# Fitting a minibinder to a DUF3990 domain-containing protein

How does a binder cover a surface where oily and charged side chains lie side by side? This site on a DUF3990 domain-containing protein from the Bacillus cereus group mixes aromatic and aliphatic residues with acids and arginines. A partner must bury the nonpolar groups without leaving charges cut off from both water and polar contacts.

Target sequence: MKINLYHRASKEKAESIMKNGFRLPDESGRWGKGIYFATTDNWQISSFGDTVIKAVVDSSDILSRKYELIARDYDLDLEEPEGYTHMDEFVTRILRYKGIAIDYENNEYEDIEVCIYDTSVLLGIQILSCG

Starting minibinder, 90 residues: MTKIAFVVRVAKRLLKIYARRAVLSDGEVIAQYRQVIEESLAATDDPRLRALMEKLLPKVAELVGQGATAEQVLDGVFRLMGDFFEEHLR

The binder meets the target through its helices 1 and 4. All structures and binding effects here are computed, and none comes from an experiment. Each design makes one replacement in the baseline, the best sequence so far, which at first is the starting minibinder.

## Design 1

Q: Binder R79, in helix 4, makes a backbone hydrogen bond to target R96. What follows from R to D at position 79?

A: The replacement is predicted to be neutral, and the baseline stays. D79 keeps the bond, which probably tolerates the charge reversal because it uses the binder's main chain.

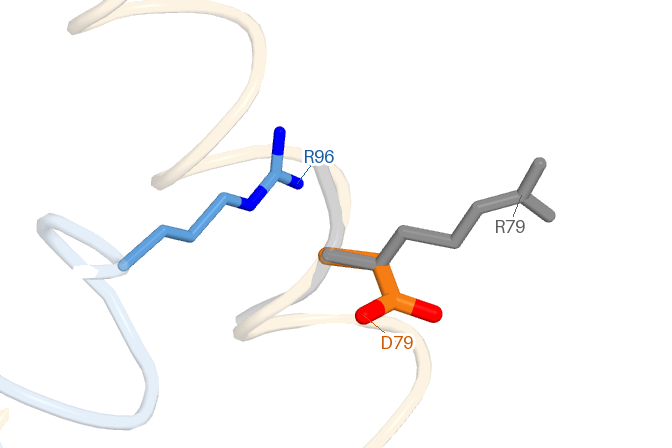
R to D at position 79 is shown with the old side chain in gray, the new one in orange and target R96 in blue. Throughout, dashed lines are the polar contacts of just the one model drawn; a bond that most other predictions lack is treated as absent in the text.

## Design 2

Q: Binder G82, in helix 4, only grazes target I94 and R96. How does G to L at position 82 fare?

A: It ranks far worse and is dropped. No reliable bound arrangement emerges, so new contacts cannot be read. Glycine may allow a close approach that leucine obstructs.

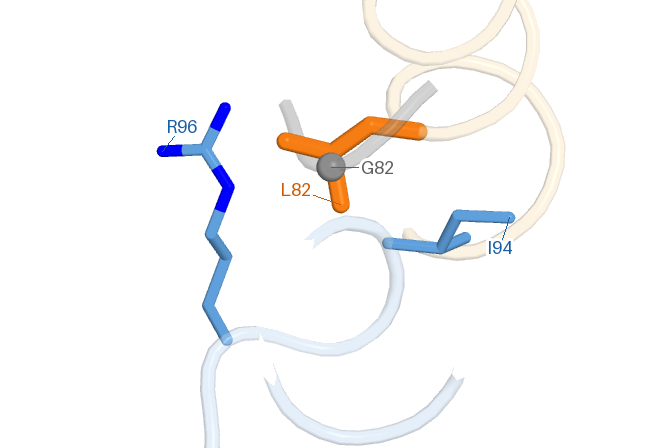
G to L at position 82 appears beside target I94 and R96.

## Design 3

Q: Binder A5, in helix 1, rests against target D73. What does A to Y at position 5 do?

A: Predicted binding is weaker, so alanine stays. The binder's placement becomes uncertain, leaving no contacts to explain the loss. The aromatic ring may be too large for this spot.

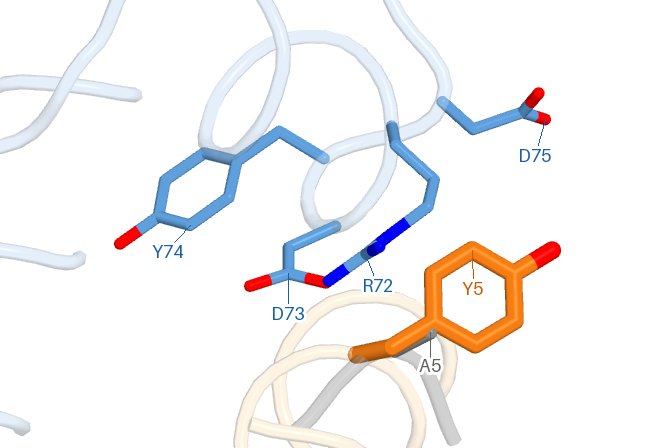
A to Y at position 5 is drawn with target R72, D73, Y74 and D75.

## Design 4

Q: Binder M81, in helix 4, lies against target I94. How does M to L at position 81 compare?

A: It ranks about the same, and methionine is retained. L81 also contacts target I94, suggesting that either nonpolar side chain can cover it.

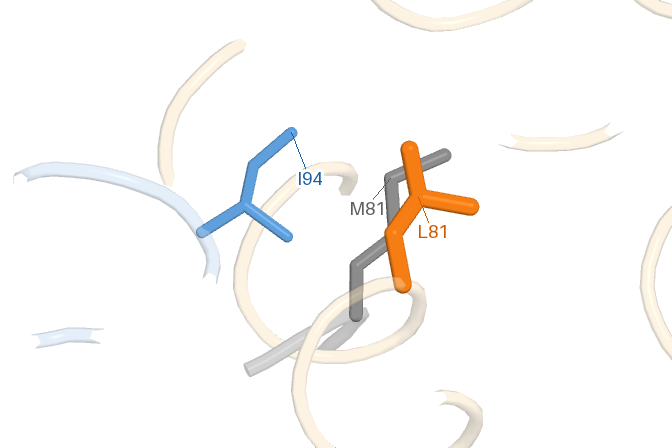
M to L at position 81 is shown with target I94.

## Design 5

Q: Binder I4, in helix 1, contacts target D73 and Y74. What is the effect of I to E at position 4?

A: Predicted binding is much stronger, and this design becomes the baseline. E4 forms a salt bridge with target R65, hydrogen bonds to target Y74, and lies against that tyrosine and target L95. Elsewhere, binder V8 reaches target L95, and binder R9 gains hydrogen bonds to the backbone of target R72 and D73. The carboxylate probably satisfies polar partners that isoleucine cannot, helping to seat helix 1.

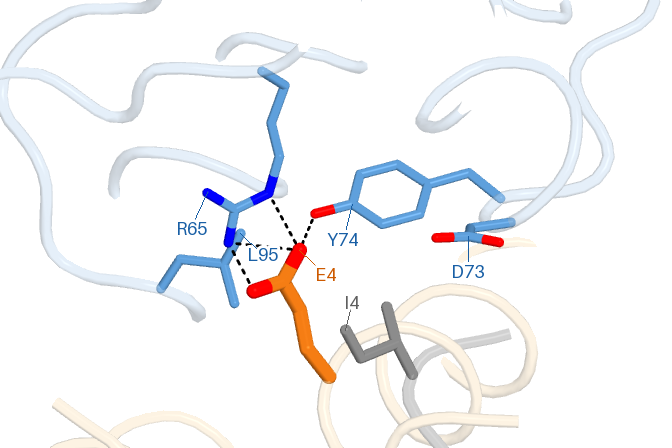
I to E at position 4 appears among target R65, D73, Y74 and L95.

## Design 6

Q: Binder R9, in helix 1, hydrogen bonds to the backbone of target R72 and D73 and leans on target Y74. How does R to A at position 9 fare?

A: It is predicted to be strongly deleterious, so arginine stays. A9 has no persistent contact with the target. Binder E4 and V8 also lose target L95, and binder E86 loses its salt bridge to target R96. Arginine's hold on the backbone may steady the wider interface.

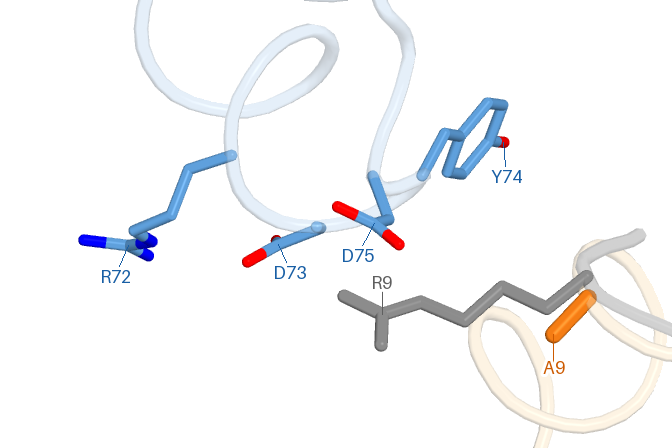
R to A at position 9 is shown with target R72, D73, Y74 and D75.

## Design 7

Q: Binder E4 pairs with target R65, hydrogen bonds to target Y74 and touches target L95. What follows from E to Q at position 4?

A: The design ranks far worse and is set aside. Q4 merely brushes target D73, and binder A5, V8 and R9 each lose contact with part of the site. Glutamine has nearly glutamate's shape but no charge, which points to the salt bridge as the likely anchor.

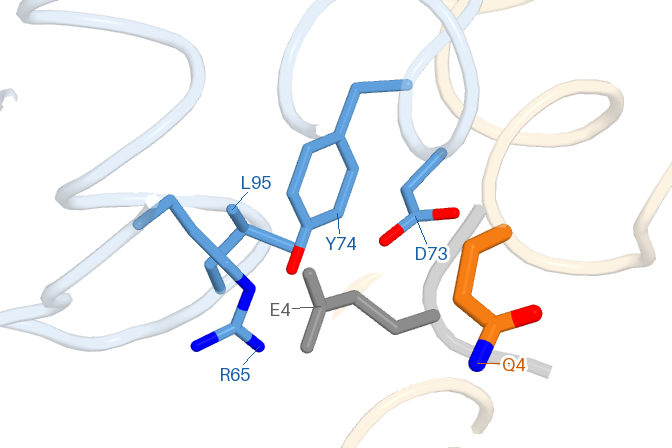
E to Q at position 4 is drawn with target R65, D73, Y74 and L95.

## Design 8

Q: Binder A11, in helix 1, sits against target F90. What does A to I at position 11 do?

A: Predicted binding is much weaker, and alanine remains. The complex cannot be modelled with confidence, so the cause is uncertain. A branched side chain may crowd a spot that a methyl group already fills.

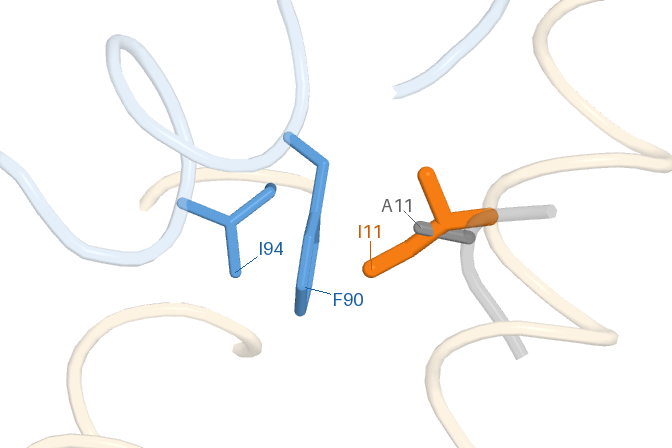
A to I at position 11 appears beside target F90 and I94.

## Design 9

Q: Binder R79 still makes its backbone hydrogen bond to target R96. How does R to E at position 79 compare?

A: The ranking is essentially unchanged, as is the baseline. E79 preserves the bond, though binder R90 no longer rests on target R96. As with aspartate, the side chain seems to matter little to a main-chain contact.

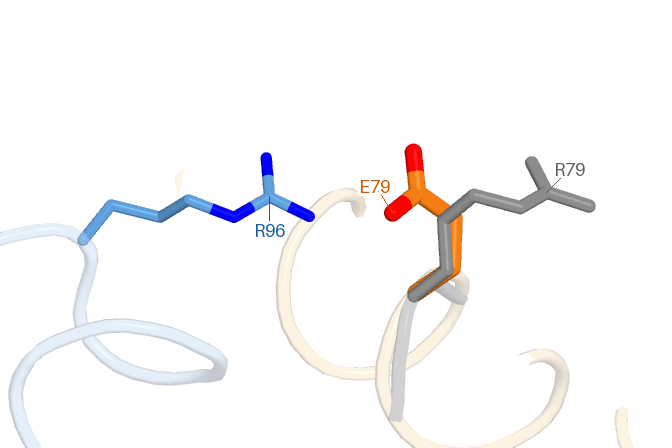
R to E at position 79 is shown with target R96.

## Design 10

Q: Binder R9 bonds to the backbone of target R72 and D73 and contacts target Y74. What is the effect of R to H at position 9?

A: This design ranks far worse and is not kept. H9 only skims target D75, while binder E4 and V8 lose target L95 and binder F85 loses target I94. Histidine can donate hydrogen bonds, but it is shorter and mostly uncharged, so it probably cannot reach and hold the same backbone groups.

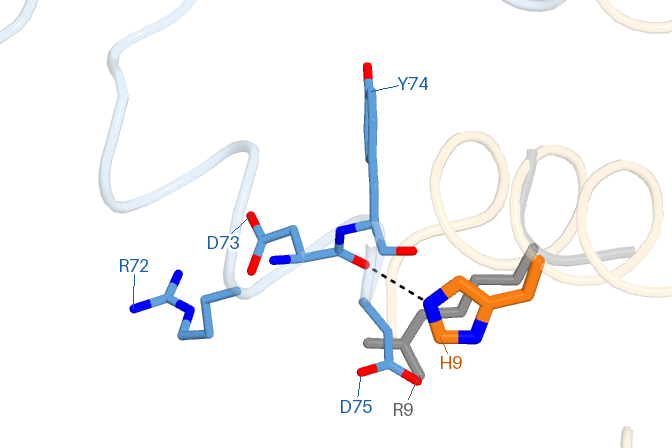
R to H at position 9 is drawn with target R72, D73, Y74 and D75.

## Design 11

Q: Binder K12, in helix 1, hydrogen bonds to the backbone of target Y74 and D75, forms a salt bridge with that aspartate, and touches target F90. How does K to E at position 12 fare?

A: The replacement is predicted to be deleterious, so lysine stays. E12 instead contacts target L76 and H86, hydrogen bonding to the histidine, and binder V8 loses target L95. The new contacts apparently do not make up for removing a positive donor suited to backbone carbonyls and a nearby acid.

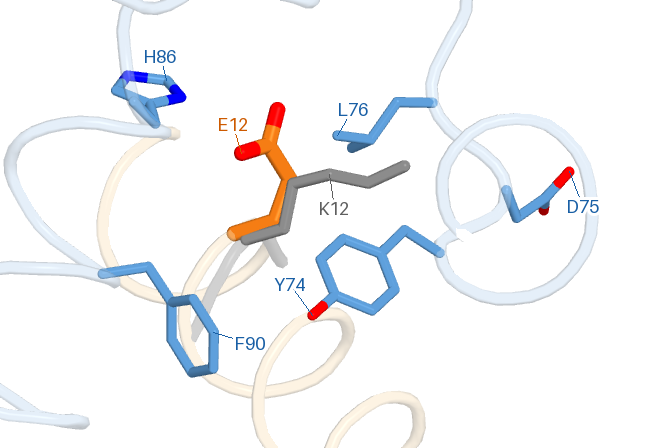
K to E at position 12 appears among target Y74, D75, L76, H86 and F90.

## Design 12

Q: Binder E4 engages target R65, Y74 and L95. What follows from E to Y at position 4?

A: Predicted binding is far weaker, and glutamate is retained. Y4 lies against target D73. Binder A5 gains a backbone hydrogen bond with that residue, while binder R9 trades its backbone bonds for a salt bridge to target D75. Like isoleucine and glutamine, tyrosine lacks the charge to pair with target R65, which may let helix 1 shift.

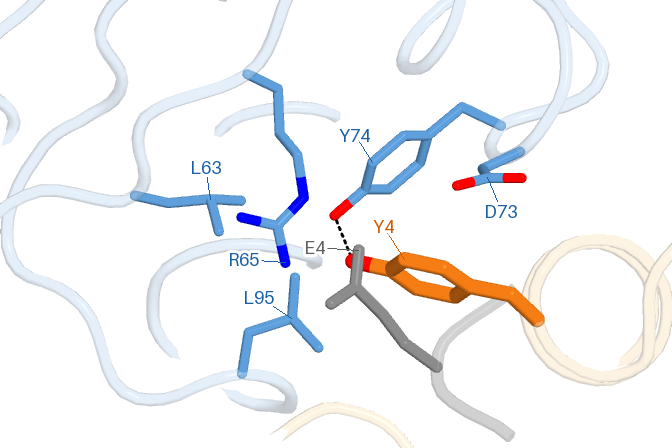
E to Y at position 4 is shown with target L63, R65, D73, Y74 and L95.

## Design 13

Q: Binder L15, in helix 1, rests on target H86 and F90. What does L to P at position 15 do?

A: It is predicted to be neutral, and the baseline holds. P15 touches the same residues. Elsewhere, gains such as binder F78 meeting target F90 may offset losses such as binder V8 leaving it. Proline usually strains a helix, but no net penalty shows here.

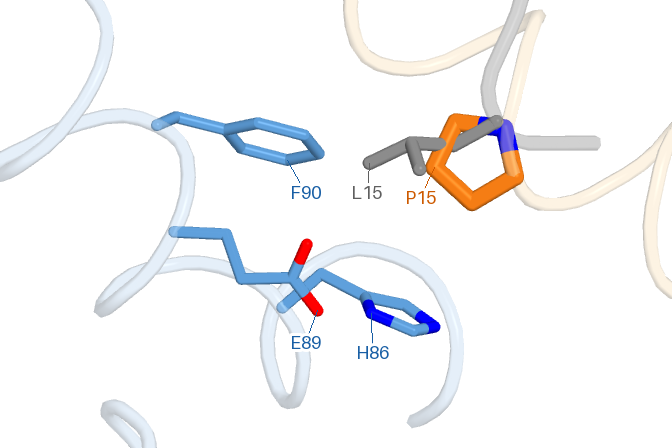
L to P at position 15 is drawn with target H86, E89 and F90.

## Design 14

Q: Binder L15 contacts target H86 and F90. How does L to K at position 15 compare?

A: It ranks better and becomes the baseline. K15 keeps those contacts and adds packing and a salt bridge with target E89. Other contacts shift: target I94, for example, gains binder A11 but loses binder M81 and F85. Lysine's hydrocarbon stem probably packs as leucine and proline do, while its tip supplies a charge that both lack.

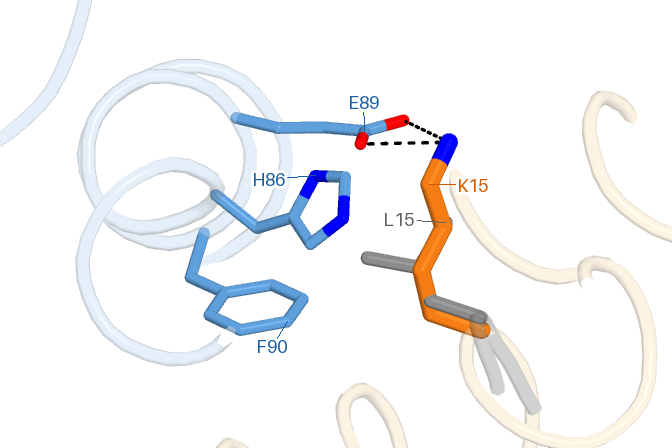
L to K at position 15 appears beside target H86, E89 and F90.

## Design 15

Q: Binder F78, in helix 4, lies across target E89, R93 and I94. What is the effect of F to L at position 78?

A: The replacement is predicted to be strongly deleterious and is discarded. L78 keeps target R93 and I94 but loses E89. Binder E4 also loses its hydrogen bond to target Y74, binder R9 its packing there, and binder K15 its contact with target H86. The broad ring may help set the angle of the whole binder.

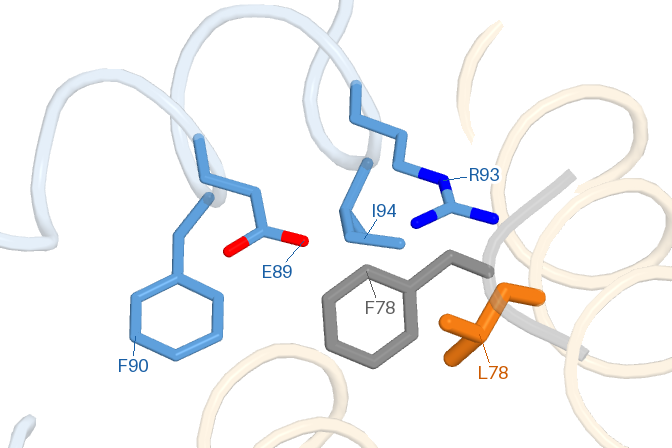
F to L at position 78 is shown with target E89, F90, R93 and I94.

## Design 16

Q: Binder A19, in helix 1, makes no lasting contact with the target. How does A to E at position 19 fare?

A: Predicted binding is about the same, so alanine stays. E19 touches target H86 and hydrogen bonds to it. At the rim of the site, such a bond may be worth little more than the bonds to water it replaces.

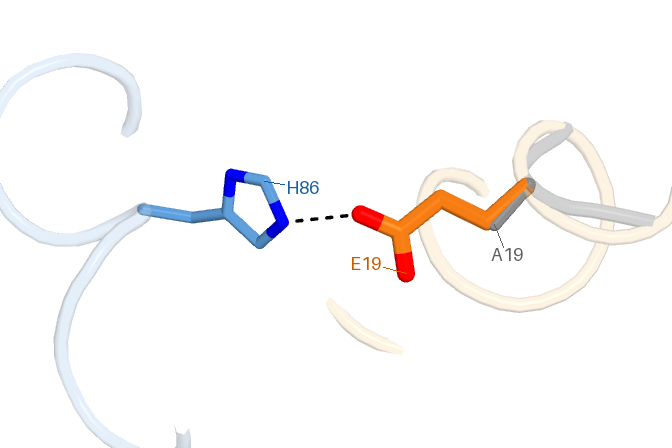
A to E at position 19 is drawn with target H86.

## Design 17

Q: With K15 in the binder, its R9 still bonds to the backbone of target R72 and D73 and touches target Y74. What does R to A at position 9 do in this setting?

A: It ranks worse, and arginine remains. A9 again makes no stable contact with the target. The penalty is milder than in design 6, perhaps because binder K15 provides another anchor.

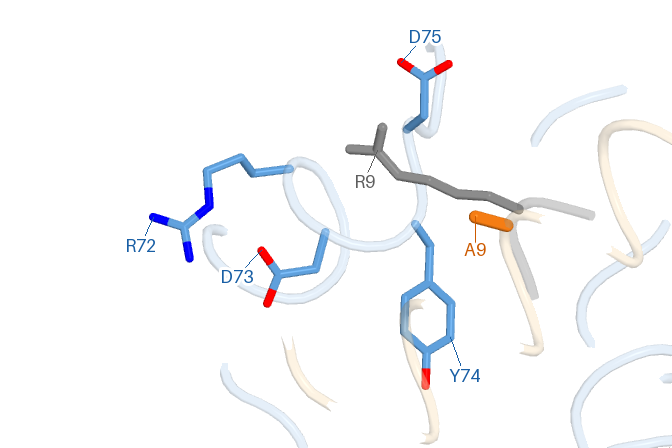
R to A at position 9 appears with target R72, D73, Y74 and D75.

## What the target wants from a binder

The best overall is design 14, which carries I to E at position 4 and L to K at position 15. It ranks far better than the start, and its interface is predicted with confidence.

Final sequence: MTKEAFVVRVAKRLKKIYARRAVLSDGEVIAQYRQVIEESLAATDDPRLRALMEKLLPKVAELVGQGATAEQVLDGVFRLMGDFFEEHLR

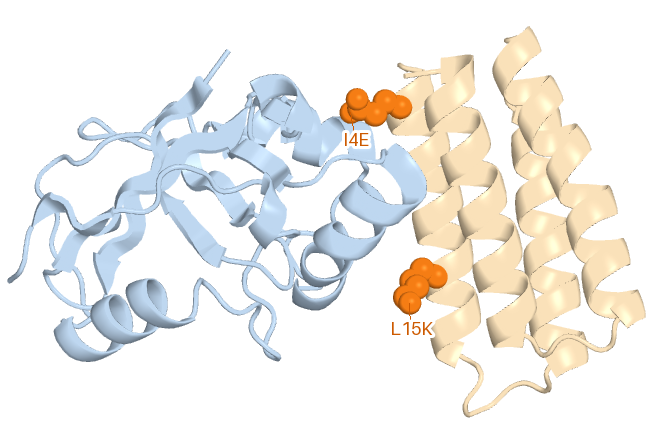
The whole final complex is shown with the target in pale blue, the binder in pale orange and the side chains that differ from the start as orange spheres.

The predictions favor nonpolar cover for target Y74, F90, I94 and L95, bordered by well-placed charges. On binder helix 1, they favor glutamate at position 4 for target R65 and Y74, arginine at 9 and lysine at 12 for the target backbone from R72 to D75, and lysine at 15 for target E89. Between these, binder V8 and the small A5 and A11 supply close packing.

On helix 4, they favor phenylalanine at position 78 and glycine at 82. Binder D75 pairs with target R93, and binder D83 and E86 with target R96, although no replacement tests these acids. Binder positions 19, 79 and 81 tolerate the replacements tried, without gain.

The predictions argue against added bulk at binder positions 5, 11 and 82, an uncharged residue at 4, a shorter side chain at 9, an acid at 12, and leucine in place of the ring at 78.